User: The target is the type IV secretion protein Rhs from Pantoea, possibly a single domain of it: MNLDQEFLLNMDKFHPRPTIINEWEPIADVLSESFNWKGSKIDWKCLELHIEKPIDFKSTQIEKEVEEFIKESGLYKFINEGEIIYYVNDSSLDFAVSLGSKIFLSFVIYVIDNIPQHHYFFDEGANWCFAITAEGFLDFGVKS

The starting design is a 76-residue minibinder: RSFKYLDESNPDVREFLALLDEFEFGVANQSDPESSKLAALAHRRAFTVAKRIGEQSPAGYEEAIAFIREVDARAR

Modelled complex:
């Protein structure tokens, strides 16, 4: 079973289930257009508002560390009931995902644990982005 | 470039190499914001094609991602 198939099976564990978006390129294009890049990573130095924190993927406290980052970075202000959060990673899945705030933290922990790539979460217009790099950094930035 | 496992008779390999060239060009010109954005997209597409190559050639996949990572390292 490949990564895509395993991912799709695991989505049934979330309530509500994340929405799979097979036509991922328009979603990724919005993200790519909104930011400047250094190769596969966002160039955070171009943003007025950016918070970065290292994270140890082997930590037994990962969920708590992510939850603390969501609060301390101000990301929680952008993850409200009724808002849609888009997700892409940089190489592993042949689709994009959309999800709501109720499952956001648990979904973040799932992709950290299961997909060793760069992860990007953003709003419809990619006005903000929360990223998790394979090298072990949490990044949150707001386009201004 | 020389390849040990990537065989250019395979159309997926040709597609991969075209995307790798786009990524490399975008990284080399990344001070231009438009080029940097196109590079990010080419990177994602190149990995997708590398996965297709890997369905029949695990060694081809490993060689492909090594090339992607080499170019990405130049972006620093």
């Amino acid at each position: 079973m490949n990564l895509d198939q395993e991912f799709l099976l695991n989505m049934d564990k979330f309530h509500p289930r994340p929405t799979i978006i097979n036509e991922w390129e328009p979603i990724a294009d919005v993200l790519s257009e909104s930011f400047n890049w250094k190769g596969s990573k966002i160039d955070w130095k171009c943003l007025e508002l950016h918070i970065e924190k290292p994270i140890d993927f082997k930590s037994t406290q990962i969920e708590k560390e992510v939850e603390e980052f969501i609060k301390e970075s101000g990301l929680y202000k952008f993850i409200n009931e009724g808002e849609i959060i888009y997700y892409v990673n940089d190489s592993s899945l042949d689709f994009a995902v959309s999800l709501g705030s109720k499952i956001f933290l648990s979904f973040v922990i799932y992709v950290i644990d299961n997909i060793p790539q760069h992860h990007y979460f953003f709003d419809e217009g990619a006005n903000w982005c929360f990223a998790i790099t394979a090298e072990g950094f949490l990044d949150f930035g707001v386009k201004s | 470039r020389s390849f040990k496992y990537l065989d250019e008779s395979n159309p997926d390999v040709r597609e991969f190499l075209a995307l790798l060239d786009e990524f490399e060009f975008g990284v080399a010109n990344q001070s231009d914001p438009e080029s940097s954005k196109l590079a990010a997209l080419a990177h994602r597409r190149a990995f997708t094609v590398a996965k297709r190559i890997g369905e029949q050639s695990p060694a081809g996949y490993e060689e492909a991602i090594a090339f992607i990572r080499e170019v990405d390292a130049r972006a620093r």

Where do they meet?

Expert: The binder's second helix lies across a largely acidic site, formed by a target helix carrying W24, E25, D29 and E33 and by loops around W37 and D90. Binder F23, in helix 1, and D72, in helix 3, reach the target's G39 and S40. All structures and binding outcomes here are predicted by computation, and none is measured. Each trial makes one mutation in the working design, the best binder so far, and is compared with it.

User: Does S to W at position 36 weaken or strengthen the association?

Expert: It is predicted to weaken it greatly. S36, in helix 2, rests against target W37 and hydrogen-bonds to its backbone. With tryptophan, the binder cannot be placed reliably, probably because the ring is too large for so close an approach.

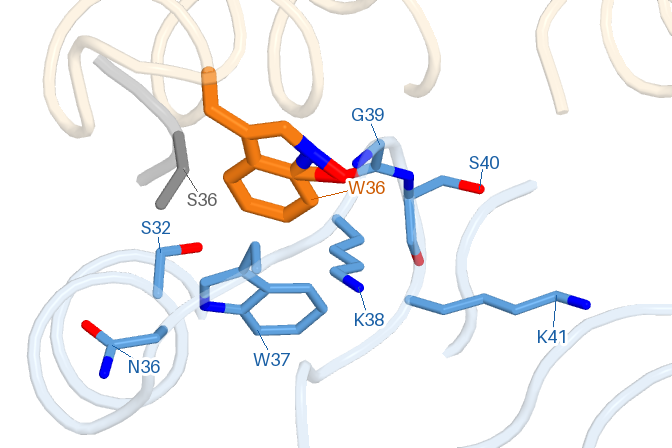
S to W at position 36, with the old side chain gray, the new one orange, and target residues including N36, W37 and K38 blue. Here and below, any dashes link polar atoms that lie close in one sampled model; the description keeps to bonds found in a majority of the models.

User: What's the binding outcome of F to S at position 23?

Expert: A large predicted reduction. F23 lies against target G39, where the lack of a side chain lets a ring approach the backbone. Serine is likely too small to cover that surface, and no convincing complex emerges.

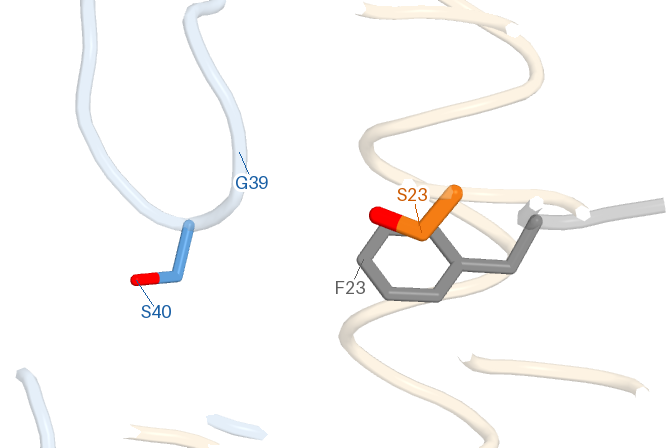
F to S at position 23, beside target G39 and S40.

User: Does T to R at position 48 tend to improve or spoil binding?

Expert: It tends to improve predicted binding. T48, in helix 2, only grazes target W24, S91 and D94. Arginine lies against W24, hydrogen-bonds to the L93 backbone and forms a salt bridge with D94. Its reach and charge seem to outweigh the loss of a hydrogen bond from binder Q30 to target G39. R48 joins the working design.

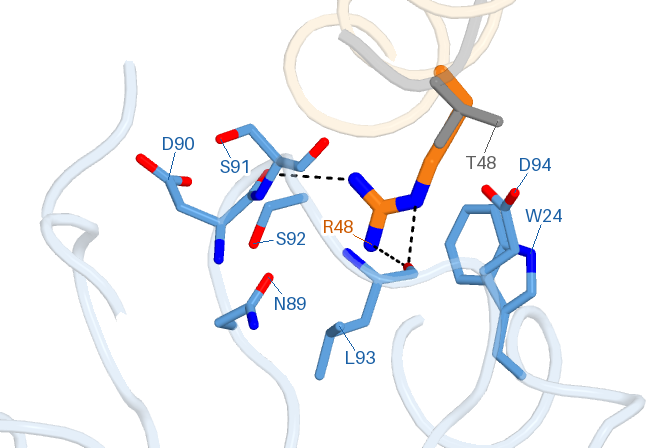
T to R at position 48, with target W24, L93 and D94.

User: Which way does D to L at position 72 shift affinity?

Expert: Sharply downward, by prediction. D72 hydrogen-bonds to both the backbone and the side chain of target S40. Leucine's side chain can make neither bond, which may be why the binder finds no dependable position.

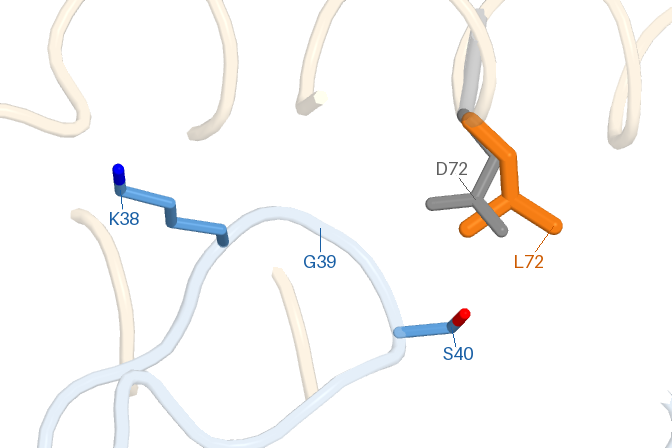
D to L at position 72, overlaid on the working design's pose, with target K38, G39 and S40.

User: What happens to affinity with K to E at position 37?

Expert: Predicted affinity falls steeply. K37, in helix 2, runs along target S32, E33 and F35 and hydrogen-bonds to the E33 backbone. Glutamate leaves the binding arrangement uncertain, plausibly because it removes that donor and brings negative charge toward E33.

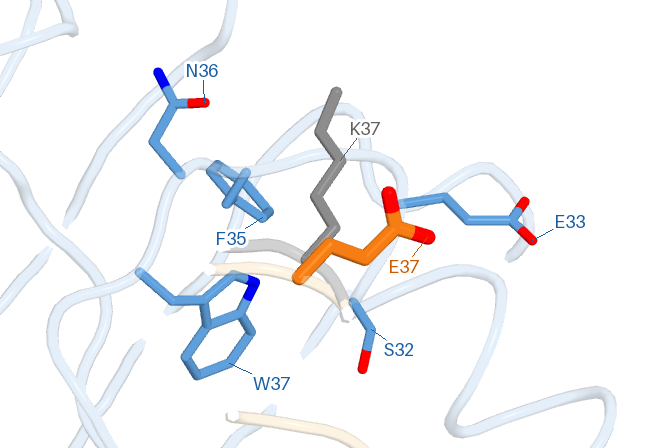
K to E at position 37, near target S32, E33 and F35.

User: Does R to D at position 45 weaken or strengthen the association?

Expert: It weakens the modelled association severely. R45, in helix 2, forms salt bridges with target E25 and D29. Aspartate would be expected to repel both, and the variant has no well-defined placement.

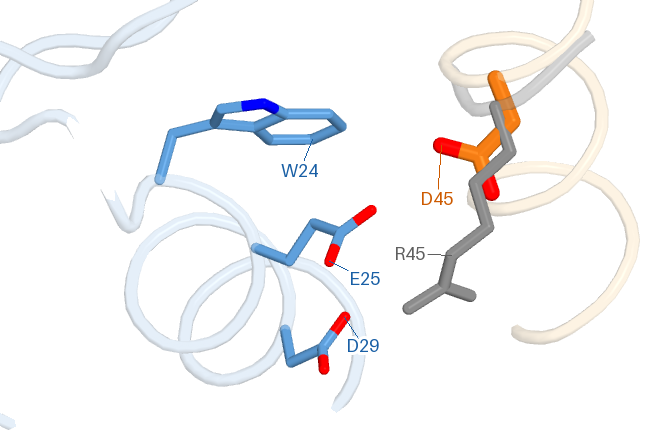
R to D at position 45, with target W24, E25 and D29.

User: What's the binding outcome of R to F at position 44?

Expert: A predicted improvement. R44, midway along helix 2, touches target W24 and A28 and hydrogen-bonds to S32. Phenylalanine settles among W24, L31, W37, V88, N89, D90 and Y120, a largely hydrophobic pocket that probably suits a nonpolar group better than a charge. Binder R48 loses its salt bridge with target D94 but gains a bond to the N89 backbone, and binder Q30 regains its bond to target G39. F44 is carried forward.

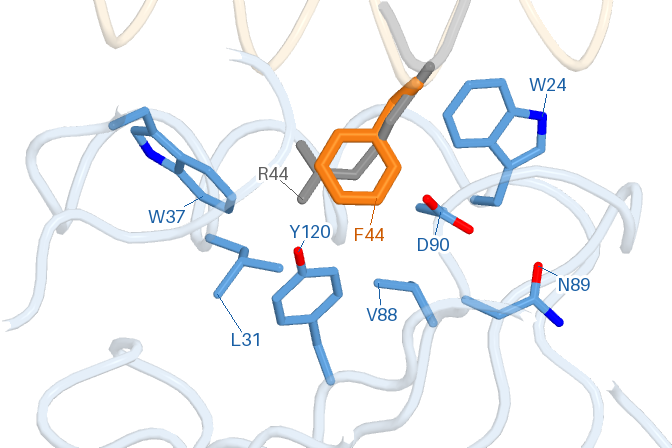
R to F at position 44, with target W24, L31, W37, V88 and Y120.

User: Does F to Y at position 23 tend to improve or spoil binding?

Expert: It tends to spoil it in the prediction. Tyrosine still lies against target G39, but binder D72 loses its bond to the target's S40 backbone, and binder F44 loses touch with target V88. The added hydroxyl may nudge the binder out of its fit.

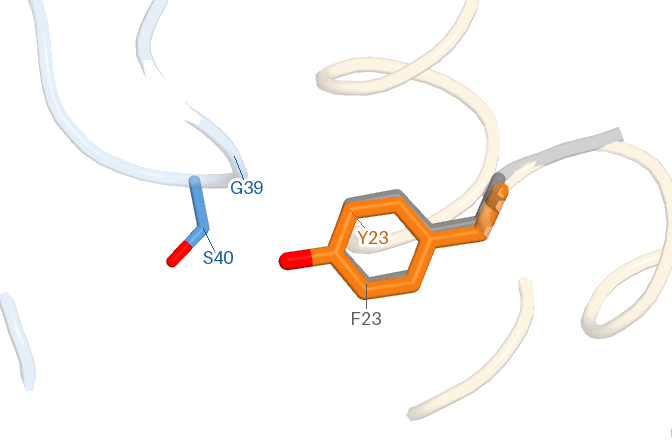
F to Y at position 23, beside target G39 and S40.

User: Predict the direction in which H to F at position 43 shifts affinity.

Expert: Neither direction; affinity is expected to stay about the same. At this helix 2 position, either ring rests on target S40 and D90, suggesting that histidine's polar atoms are dispensable. The working design keeps H43.

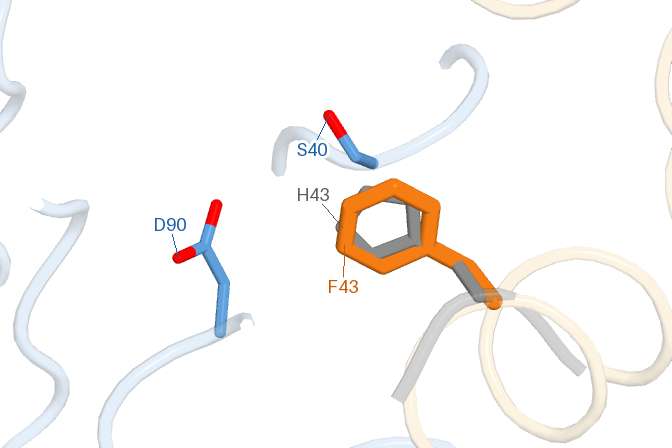
H to F at position 43, with target S40 and D90.

User: What happens to affinity with D to E at position 72?

Expert: Computed affinity drops sharply. Glutamate keeps the charge but loses aspartate's hydrogen bonds to target S40 and sits near the similarly charged D90. Binder A75 also parts from target K38. Aspartate's exact length therefore seems to matter.

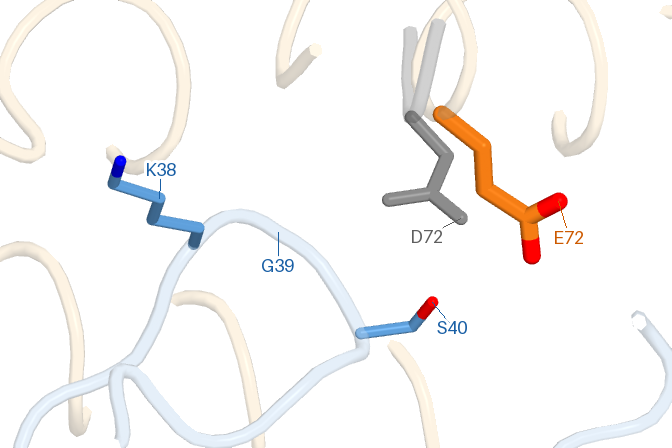
D to E at position 72, near target K38, G39 and S40.

User: Does F to G at position 23 weaken or strengthen the association?

Expert: It is predicted to weaken it greatly. The ring that covers target G39 is gone, and no reliable complex forms in the model. Glycine may also loosen helix 1, though the similar result with serine points to the missing ring.

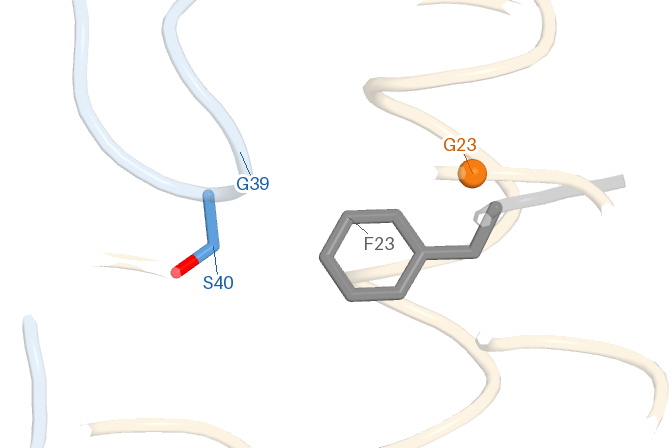
F to G at position 23, beside target G39 and S40.

User: What's the binding outcome of R to N at position 45?

Expert: A large computed reduction. In the current working design, R45 forms a salt bridge with target E25. Asparagine only brushes W24 and E25, and binder F44 loses contact with target W37. Since a neutral residue fares badly as well as an acidic one, the long, positive side chain itself appears important.

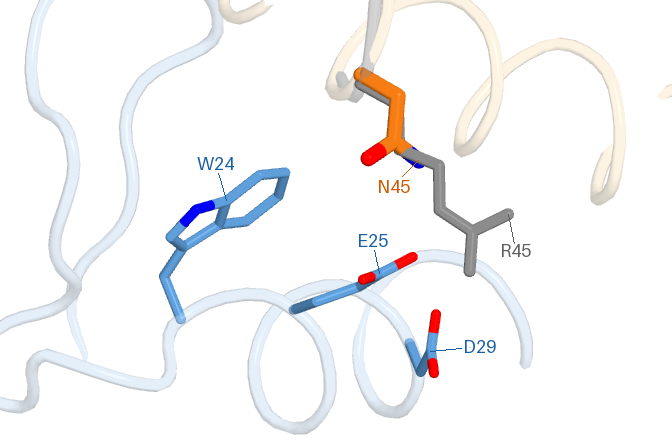
R to N at position 45, with target W24, E25 and D29.

User: Does K to N at position 51 tend to improve or spoil binding?

Expert: It seems to do neither, by prediction. K51, in helix 2, forms salt bridges with target D4 and D94 and hydrogen-bonds to the S92 backbone. Asparagine gives up the bridges but bonds to the backbones of both S91 and S92, which may compensate. K51 stays.

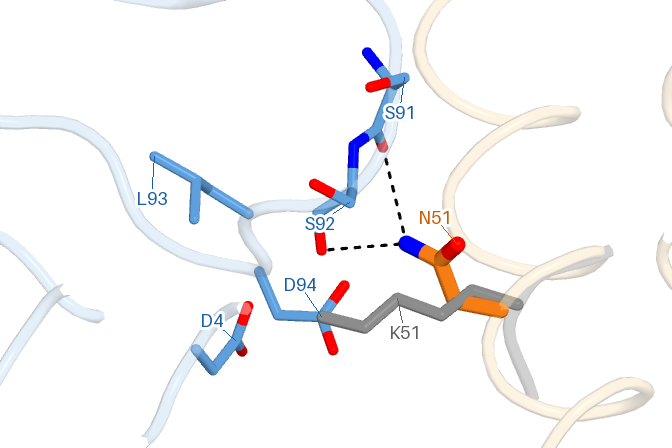
K to N at position 51, with target D4, S91, S92 and D94.

User: Which way does K to R at position 37 shift affinity?

Expert: Neither way; modelled affinity is essentially unchanged. Arginine still lies along target S32 and E33, and trades lysine's bond to the E33 backbone for bonds to N36 and the F35 backbone. Either long, positive residue seems to serve where glutamate does not. K37 is retained.

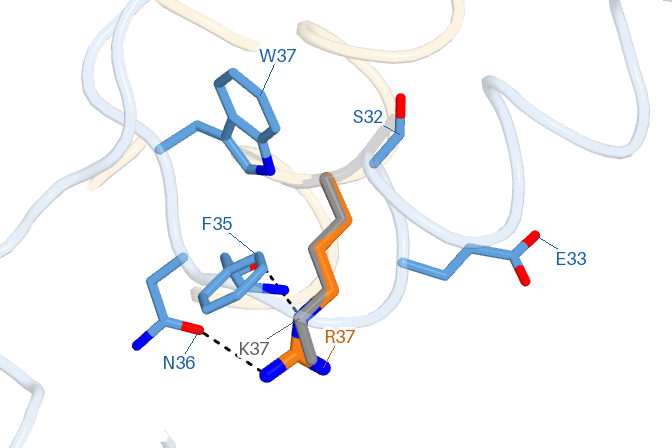
K to R at position 37, near target E33, F35 and N36.

User: What happens to affinity with L to R at position 41?

Expert: Predicted affinity rises. L41, in helix 2, touches target A28 and D29 but offers nothing to the aspartate's charge. Arginine stays against D29 and adds a salt bridge with it, the likely source of the gain. R41 enters the working design.

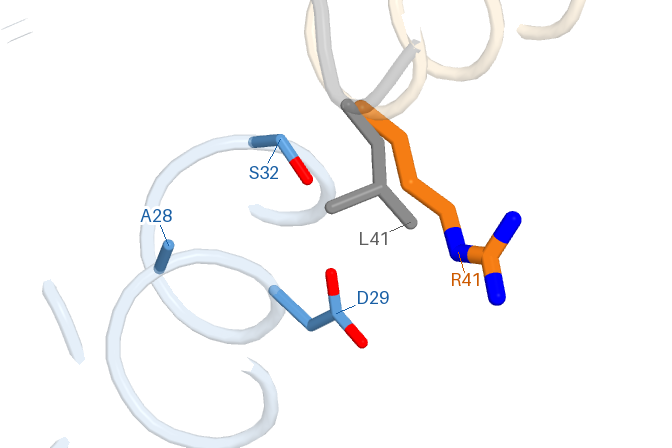
L to R at position 41, with target A28, D29 and S32.

User: Does F to Y at position 47 weaken or strengthen the association?

Expert: It is expected to do neither. F47, in helix 2, rests on target S91. Tyrosine keeps that contact and also reaches D90, but makes no new hydrogen bond to the target, so the shared ring probably does the work. F47 stays.

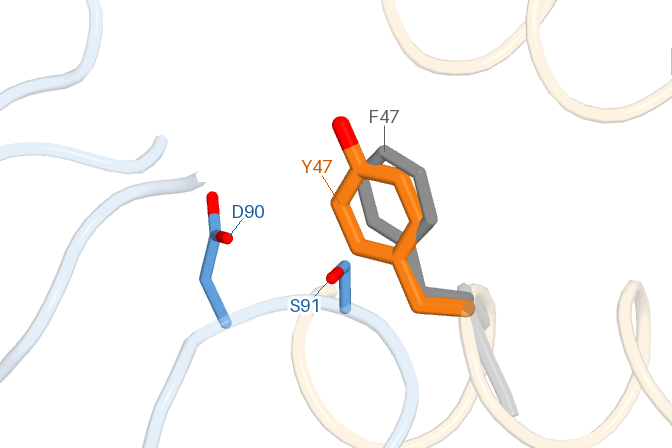
F to Y at position 47, beside target D90 and S91.

User: What's the binding outcome of R to N at position 76?

Expert: No meaningful shift is predicted. R76, at the binder's C-terminus, sits near the positive target K41, whereas asparagine just skims K38. Removing the like-charge pairing brings no clear benefit, perhaps because a chain end can move away freely. R76 remains.

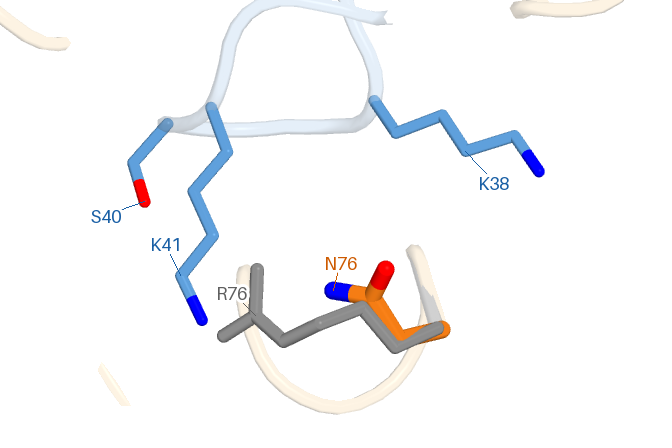
R to N at position 76, near target K38, S40 and K41.

User: Does H to R at position 43 tend to improve or spoil binding?

Expert: Neither, in the prediction. Arginine keeps histidine's contacts with target S40 and D90 and adds a salt bridge to D90. Binder Q30, however, loses its bond to the target's G39 backbone, and the effects may cancel. H43 is kept.

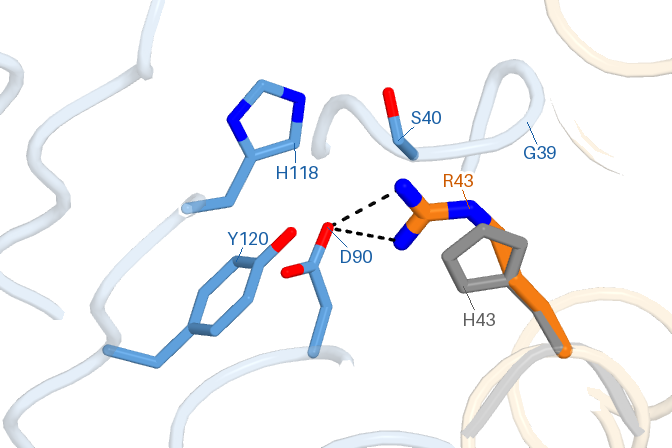
H to R at position 43, with target G39, S40 and D90.

User: Predict the direction in which F to I at position 44 shifts affinity.

Expert: Neither direction; computed affinity holds about steady. Phenylalanine touches target W24, L31, W37, V88, D90 and Y120, while isoleucine retains only W24 and D90. The contacts don't explain why this costs so little, though nonpolar character may matter more than filling the pocket. F44 stays.

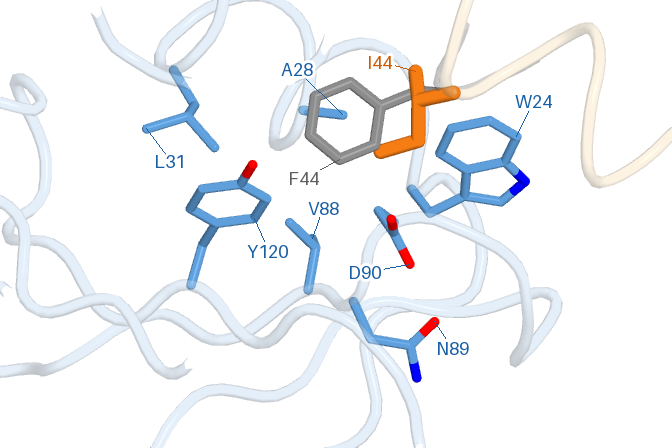
F to I at position 44, with target W24, L31, V88, D90 and Y120.

User: Which design comes out best overall?

Expert: The one combining T to R at position 48, R to F at position 44 and L to R at position 41, which is predicted to bind far better than the start, with a confidently modelled interface.

Its sequence is: RSFKYLDESNPDVREFLALLDEFEFGVANQSDPESSKLAARAHFRAFRVAKRIGEQSPAGYEEAIAFIREVDARAR

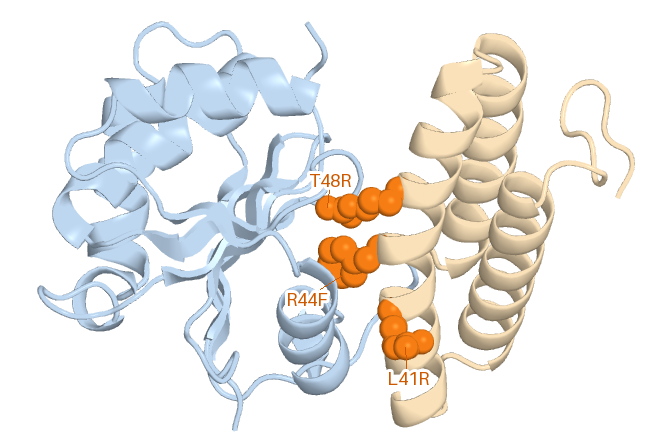
The whole final complex, with the target pale blue, the binder pale orange and the side chains that differ from the start as orange spheres.

User: What does this target want from a binder?

Expert: The predictions favor a helix with a nonpolar centre flanked by long, positive side chains. At binder position 44, phenylalanine or isoleucine suits the pocket beside target W24. Arginines at 41 and 45 pair with the target's acidic helix at D29 and E25, lysine or arginine at 37 lies along target E33, and arginine at 48 reaches the target backbone at N89, D90 and L93.

Against the target loop from W37 to S40, they favor a precise fit: a small serine at binder position 36, phenylalanine at 23 and aspartate at 72. Binder positions 43, 47, 51 and 76 tolerate the replacements tried, and an extra contact or salt bridge does not always raise predicted affinity.

They argue against great bulk at 36, acidic residues at 37 or 45, a short neutral residue at 45, and loss of the ring at 23 or the hydrogen bonds at 72. Even the conservative choices of tyrosine at 23 and glutamate at 72 lower predicted binding, the latter sharply.